Interviewer: The target is a translation initiation factor from Oligoflexus: MADKLVYVTGKGSTRKDDKTKSWQAAAGPTKMRLEMKGRGGKTVTVLWNFPFSEEEVKALVKAIQQRSACGATLKDGRAEFQGDVKDKALAYFQEQGWKLQQAGG

The starting binder is a nanobody: QVQLVESGGGLVQAGDSLRLSCAASGRLLVILEEGWFRQAPGKERERVASIDFVVAKTDYADSVKGRFTISRDNAKRTLYLQMNTLKPEDTAVYYCAALYGSGRTYWGQGTQVTVSS

Folding the sequences together gives this model.
């Protein structure tokens, strides 16, 4: 409910964020690859090279995580999702109208 | 910067259908939710229909369920509202709105829909 599209009396609010630095948007397009982690060979799906602000990337990571019912982390411009969520990530990017480039591996 | 522009409004008879369009232009931002709102004279603006991009669900006001359908052409960045079986009480200015990952909401200028009995 907190991040819902609603009309409030008067002007809709815009949150002024107070972070300012280490994040730099990449040139894009966003890239995706499957990786194997740990001795058990667990599959993870990795996205990077985001042409978005940090706030926007946090939002997209949350959306894909919720649709996939998986754990996810965002660190140093890379989002890592537990499991193979490639199809859900592709569908999400397509719904948003963005390009998602699948990298080798 | 994003601009939203509605079109497709007009004067119709009760029982008619009408399709509204909302074209987005400008930067490609992370969409959290898009939707249609309306405001009749003397009333507060109210939500009509919306698409939640986080959970991939649509939602409708009770007064329009079964009659209105929201949809989107993602490649064209265009949101639609198909309005069937229109009633005089659907008369309003219809606005599209989009909530982005930054927390910012953008609004269109509105398009008038008038349904005569």
């Amino acid at each position: 409910m907190a991040d819902k599209l609603v009309y409030v009396t008067g002007k809709g609010s815009t949150r002024k964020d107070d972070k300012t630095k280490s994040w730099q948007a990449a040139a894009g397009p966003t890239k995706m690859r499957l990786e194997m982690k740990g001795r058990g060979g667990k599959t993870v799906t990795v996205l990077w090279n985001f042409p978005f602000s940090e706030e926007e990337v946090k939002a997209l990571v949350k959306a894909i995580q919720q649709r996939s019912a998986c754990g996810a982390t965002l660190k140093d411009g890379r989002a890592e999702f537990q499991g193979d969520v490639k199809d859900k990530a592709l569908a999400y990017f397509q719904e948003q109208g963005w390009k998602l480039q699948q990298a080798g591996g | 910067q994003v601009q939203l522009v509605e079109s497709g409004g007009g004067l119709v008879q009760a029982g008619d259908s009408l399709r509204l369009s909302c074209a987005a232009s400008g930067r490609l931002l992370v969409i959290l939710e898009e939707g249609w709102f309306r405001q009749a004279p003397g009333k507060e603006r109210e939500r009509v229909a919306s698409i939640d991009f986080v959970v991939a669900k649509t939602d409708y006001a009770d007064s329009v369920k079964g009659r209105f359908t929201i949809s989107r052409d993602n490649a064209k960045r265009t949101l639609y509202l198909q309005m069937n079986t229109l009633k005089p009480e659907d008369t309003a200015v219809y606005y599209c709105a989009a909530l982005y990952g930054s927390g910012r909401t953008y609004w269109g200028q509105g398009t008038q829909v008038t349904v005569s009995s």

Where do they meet?

Designer: Structures and outcomes here are all computed, with nothing measured experimentally. Numbering is sequential along each chain, not an antibody scheme. The binder's CDR1 and CDR2 loops meet a largely helical surface including target E56, L60, R67, E95, Q96 and W98. Binder E33, framework residues and CDR3 cover the target's K4 to Y7 loop.

Interviewer: The first round changes the binder's CDR3 with S102D. What happens?

Designer: S102 grazes target E55 and E56. Predicted affinity is about unchanged, so the starting design remains the running best. Aspartate only skims the same glutamates, perhaps too lightly for its charge to matter.

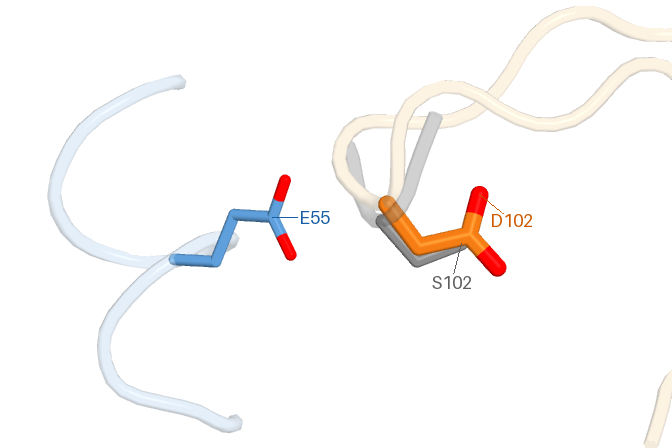
S102D beside target E55, with the old side chain gray, the new one orange and target residues blue. In every panel, a dashed line is a polar contact in that particular model; only those that persist from model to model count as bonds in the text.

Interviewer: And R104L, also in CDR3?

Designer: R104 has no consistent target contact. The substitution is predicted to be harmless but brings no gain, and is dropped. Leucine brushes target S13 and T14, probably burying little surface.

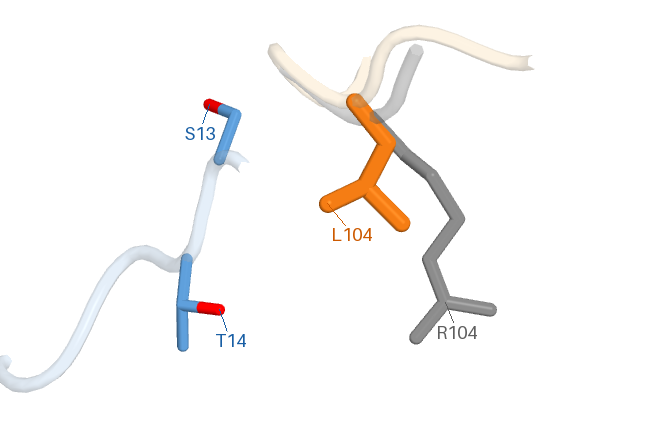
R104L with target S13 and T14.

Interviewer: What about L28A, L99M and G101D together?

Designer: In CDR1, L28 grazes target F52 and W98. In CDR3, L99 rests against target K4 and L5, while G101 skims E55, E56 and A59. This is a poorer predicted binder. It has no reliable placement, so contacts cannot tell us which substitution is responsible.

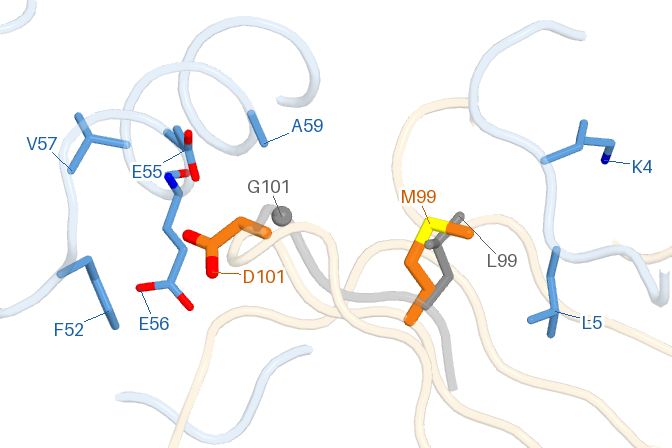
L99M and G101D laid onto the earlier design's pose, with target residues including K4, L5, E55 and E56.

Interviewer: Suppose G101A is paired with S102D?

Designer: Both original residues lightly touch target E55 and E56, and G101 also A59. Predicted affinity rises, making this the running best. A101 sits against E56 and D102 grazes E55, though binder L29 loosens from E56 and V30 from L60. Since S102D alone is neutral, alanine probably supplies the gain, adding a methyl group and stiffening the loop.

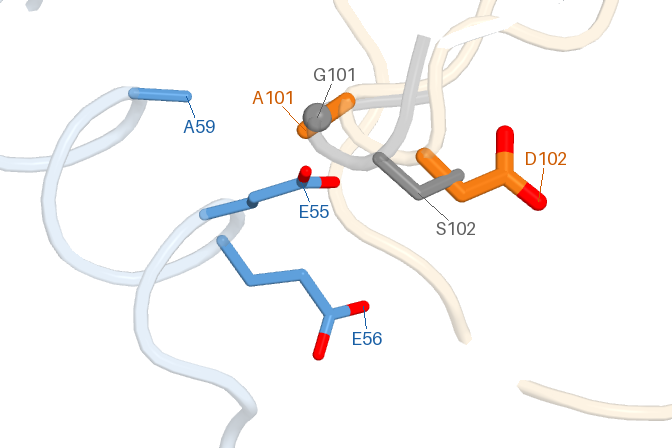
G101A and S102D with target E55, E56 and A59.

Interviewer: What does L29R do in CDR1?

Designer: L29 now only brushes target E56, Q96 and W98. The variant comes out ahead in the prediction and is carried forward. R29 forms a salt bridge with E56, and so does binder R27. A positive side chain apparently suits this acidic spot better than a hydrophobic one.

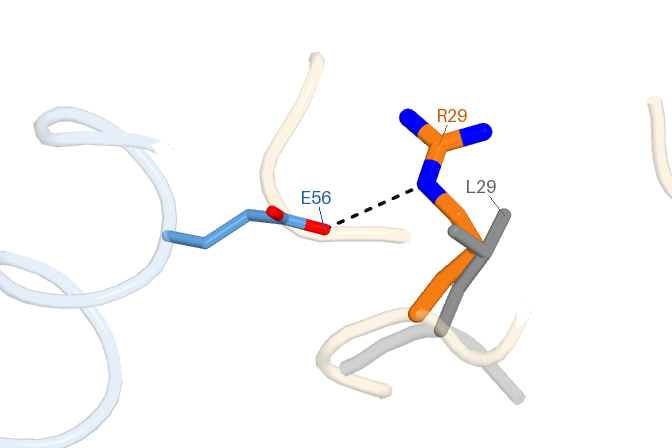
L29R with target E56.

Interviewer: And G35W, at the end of CDR1?

Designer: G35 just reaches target L5. The substitution is predicted to be harmful. Despite its size, tryptophan makes no lasting target contact; it may instead crowd the nanobody's own residues.

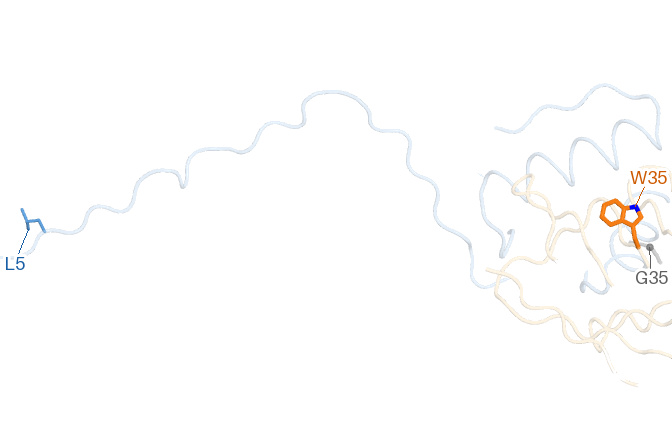
G35W with target L5.

Interviewer: How do R27Y, V30P and E34F fare, all in CDR1?

Designer: R27 bridges to target E56, V30 lies against E56 and W98, and E34 grazes L5. Predicted affinity falls sharply, and the binder's position becomes uncertain. Losing a charge pair or constraining the backbone with proline could contribute, but neither is isolated.

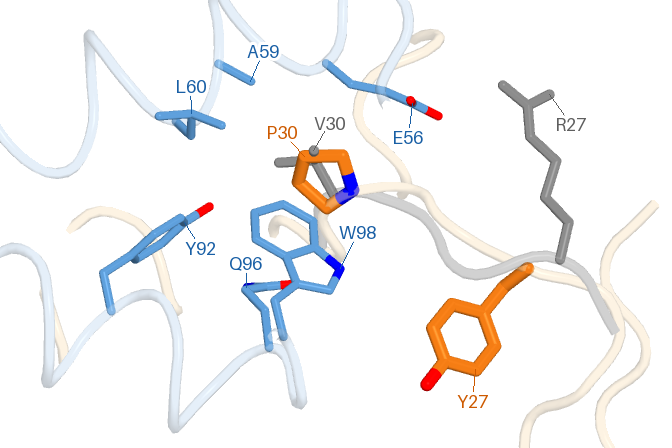
V30P and R27Y with target residues including E56, L60 and W98.

Interviewer: The next round combines I31L, A56S and R104D. What follows?

Designer: I31 lies against target Q96 and makes a backbone hydrogen bond to it. Binder A56, in CDR2, skims target R67 and E95, and R104 has no regular partner. The result is a better predicted binder and the new running best.

S56 hydrogen-bonds to E95, L31 keeps only the backbone bond, and D104 remains unengaged. Binder V30 gains contact with target F52 and a backbone hydrogen bond to E56, while D102 approaches that glutamate's like charge. Serine's hydroxyl meeting a carboxylate is a plausible benefit, but the credit belongs to the set.

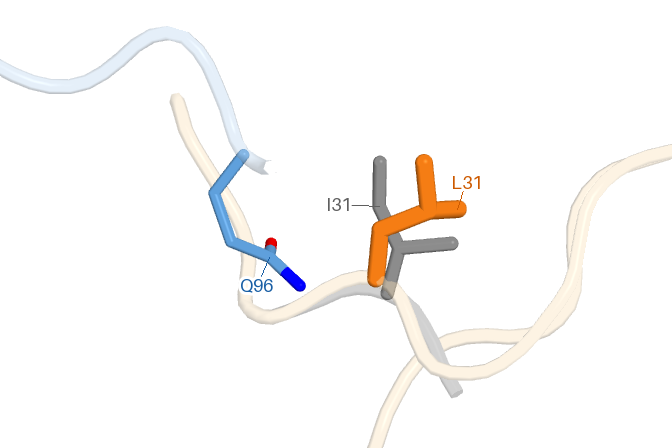
I31L with target Q96.

Interviewer: What about A101R?

Designer: A101 sits against target E56. Arginine comes out far behind in the prediction, with no dependable placement. Although its charge complements E56, the position probably has room for a methyl group and little more.

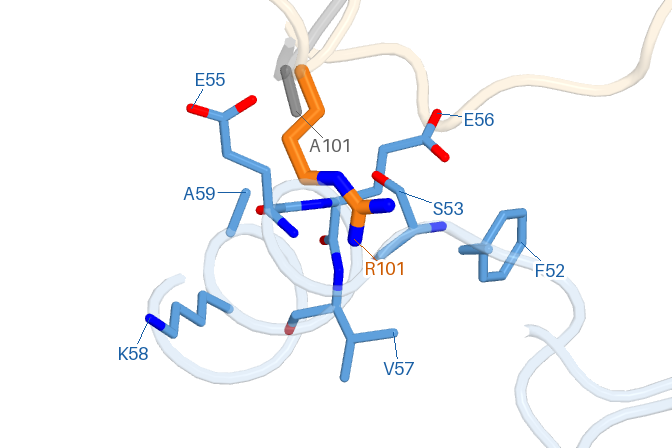
A101R laid onto the earlier design's pose, with target residues including E55, E56 and A59.

Interviewer: And L28I, L31W and E33Q in CDR1?

Designer: L28 rests on target W98, L31 has its backbone bond to Q96, and E33 brushes K4 and L5. Together they are predicted to be very harmful. The modelled complex is too uncertain to show why; tryptophan's bulk is only one candidate.

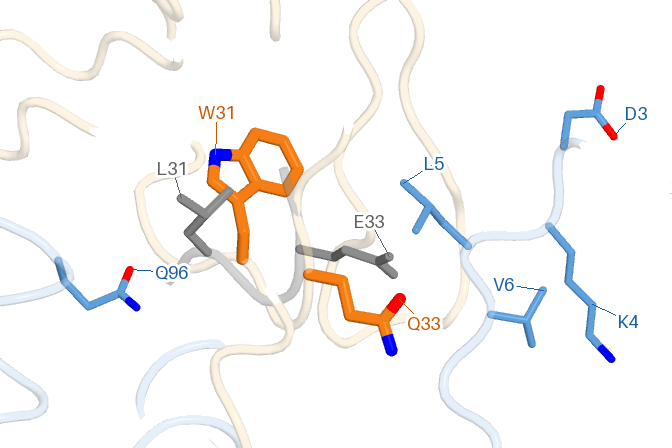
E33Q and L31W with target D3 to V6 and Q96.

Interviewer: How does L99I compare?

Designer: L99 leans on target L5. The prediction is about level, and the running best keeps leucine. The binder shifts, I99 has no stable contact, and framework F37 leaves L5. The contacts don't explain why those losses cost so little.

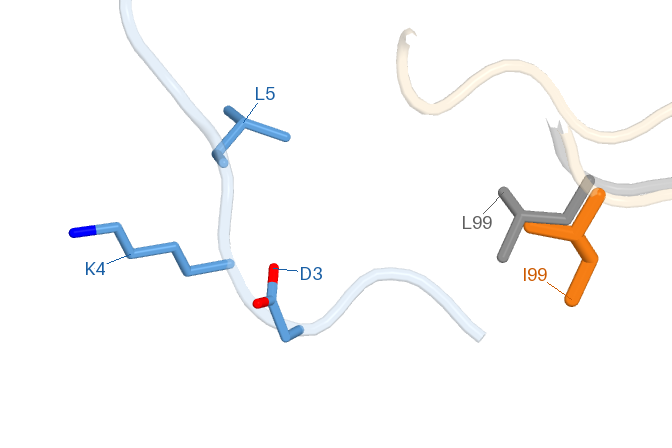
L99I with target D3, K4 and L5.

Interviewer: What comes of R27N with V30Y?

Designer: R27 pairs with target E56. V30 nestles among F52, E56, L60 and W98, with a backbone bond to E56. This is a much poorer predicted binder, and it cannot be placed reliably. Asparagine lacks the charge and tyrosine may overfill the site, though their effects cannot be separated.

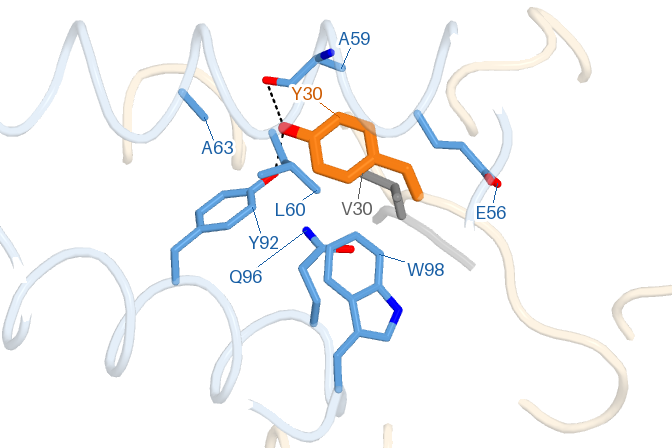
V30Y with target residues including E56, L60 and W98.

Interviewer: And G35Y with V55P?

Designer: G35 now has no consistent contact, and V55 in CDR2 grazes target R67. Predicted affinity falls steeply, leaving no trustworthy arrangement. As with tryptophan, a ring may not fit at 35, but proline could also distort CDR2.

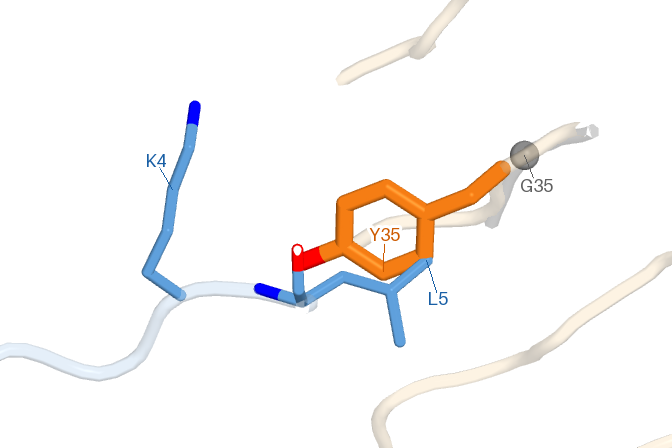
G35Y laid onto the earlier design's pose, with target K4 and L5.

Interviewer: What if R29L restores the original leucine?

Designer: R29 holds a salt bridge to target E56. The reversal comes out far behind in the prediction, so arginine stays. Leucine merely skims E56, Q96 and W98. Binder L28 gains a backbone bond to W98, but V30 loses its F52 contact and E56 backbone bond, and binder S56 its bond to E95. The salt bridge seems to help position the wider interface.

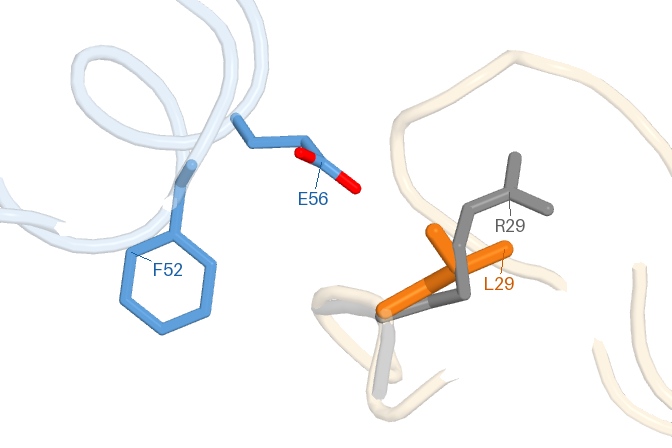
R29L with target F52 and E56.

Interviewer: How about E33D, L99V and D104K?

Designer: E33 brushes target K4 and L5, L99 lies against L5, and D104 has no steady partner. The combination is predicted to be harmful. None of the new residues holds a contact, the binder shifts, V30 leaves target F52 and L60, and F37 leaves L5. Shorter side chains at 33 and 99 may lack reach, though the charge reversal could also matter.

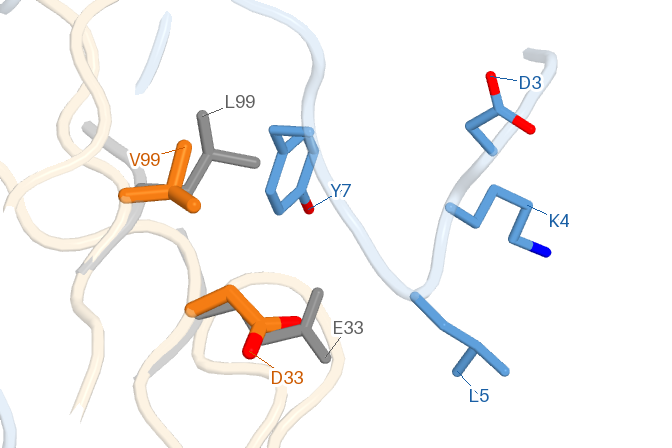
L99V and E33D with target D3, K4, L5 and Y7.

Interviewer: And L31I, restoring the original isoleucine?

Designer: L31 makes a backbone hydrogen bond to target Q96. Predicted affinity rises, and the substitution is kept. Isoleucine retains that bond and settles against Q96 again, suggesting its branching fits better. Binder T105 gains a backbone bond to target S13, while V30 loses its own to E56. The earlier triple substitution probably gains despite I31L.

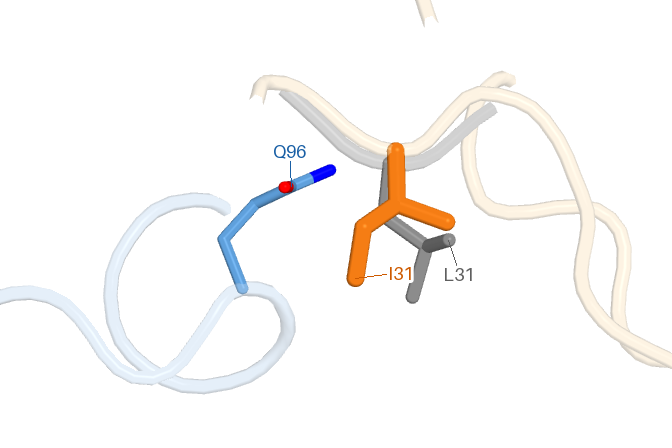
L31I with target Q96.

Interviewer: Which design is best overall?

Designer: That one, carrying L29R, A56S, G101A, S102D and R104D. It is a far better predicted binder than the start, with a confidently modelled interface: QVQLVESGGGLVQAGDSLRLSCAASGRLRVILEEGWFRQAPGKERERVASIDFVVSKTDYADSVKGRFTISRDNAKRTLYLQMNTLKPEDTAVYYCAALYADGDTYWGQGTQVTVSS

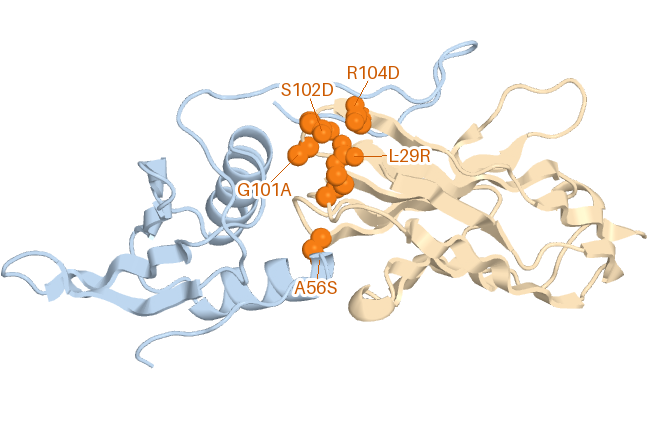
The final complex, with the target pale blue, the binder pale orange and side chains that differ from the start as orange spheres.

Interviewer: So what does this target want from a binder?

Designer: Around target E56, the predictions favor arginines at binder positions 27 and 29, with the clearest evidence for 29, and a small alanine at 101. They favor compact hydrophobic residues nearby, V30 against target L60 and W98 and I31 against Q96. A serine at binder 56 offers target E95 a hydrogen bond, though its benefit is never isolated. Binder E33, F37, L99 and W107 cover the target's N-terminal loop, largely through packing around L5 and Y7.

The predictions disfavor leucine at 29, arginine at 101 and aromatic bulk at 35. Combinations that replace both R27 and V30, or put proline into CDR1 or CDR2, also fare badly.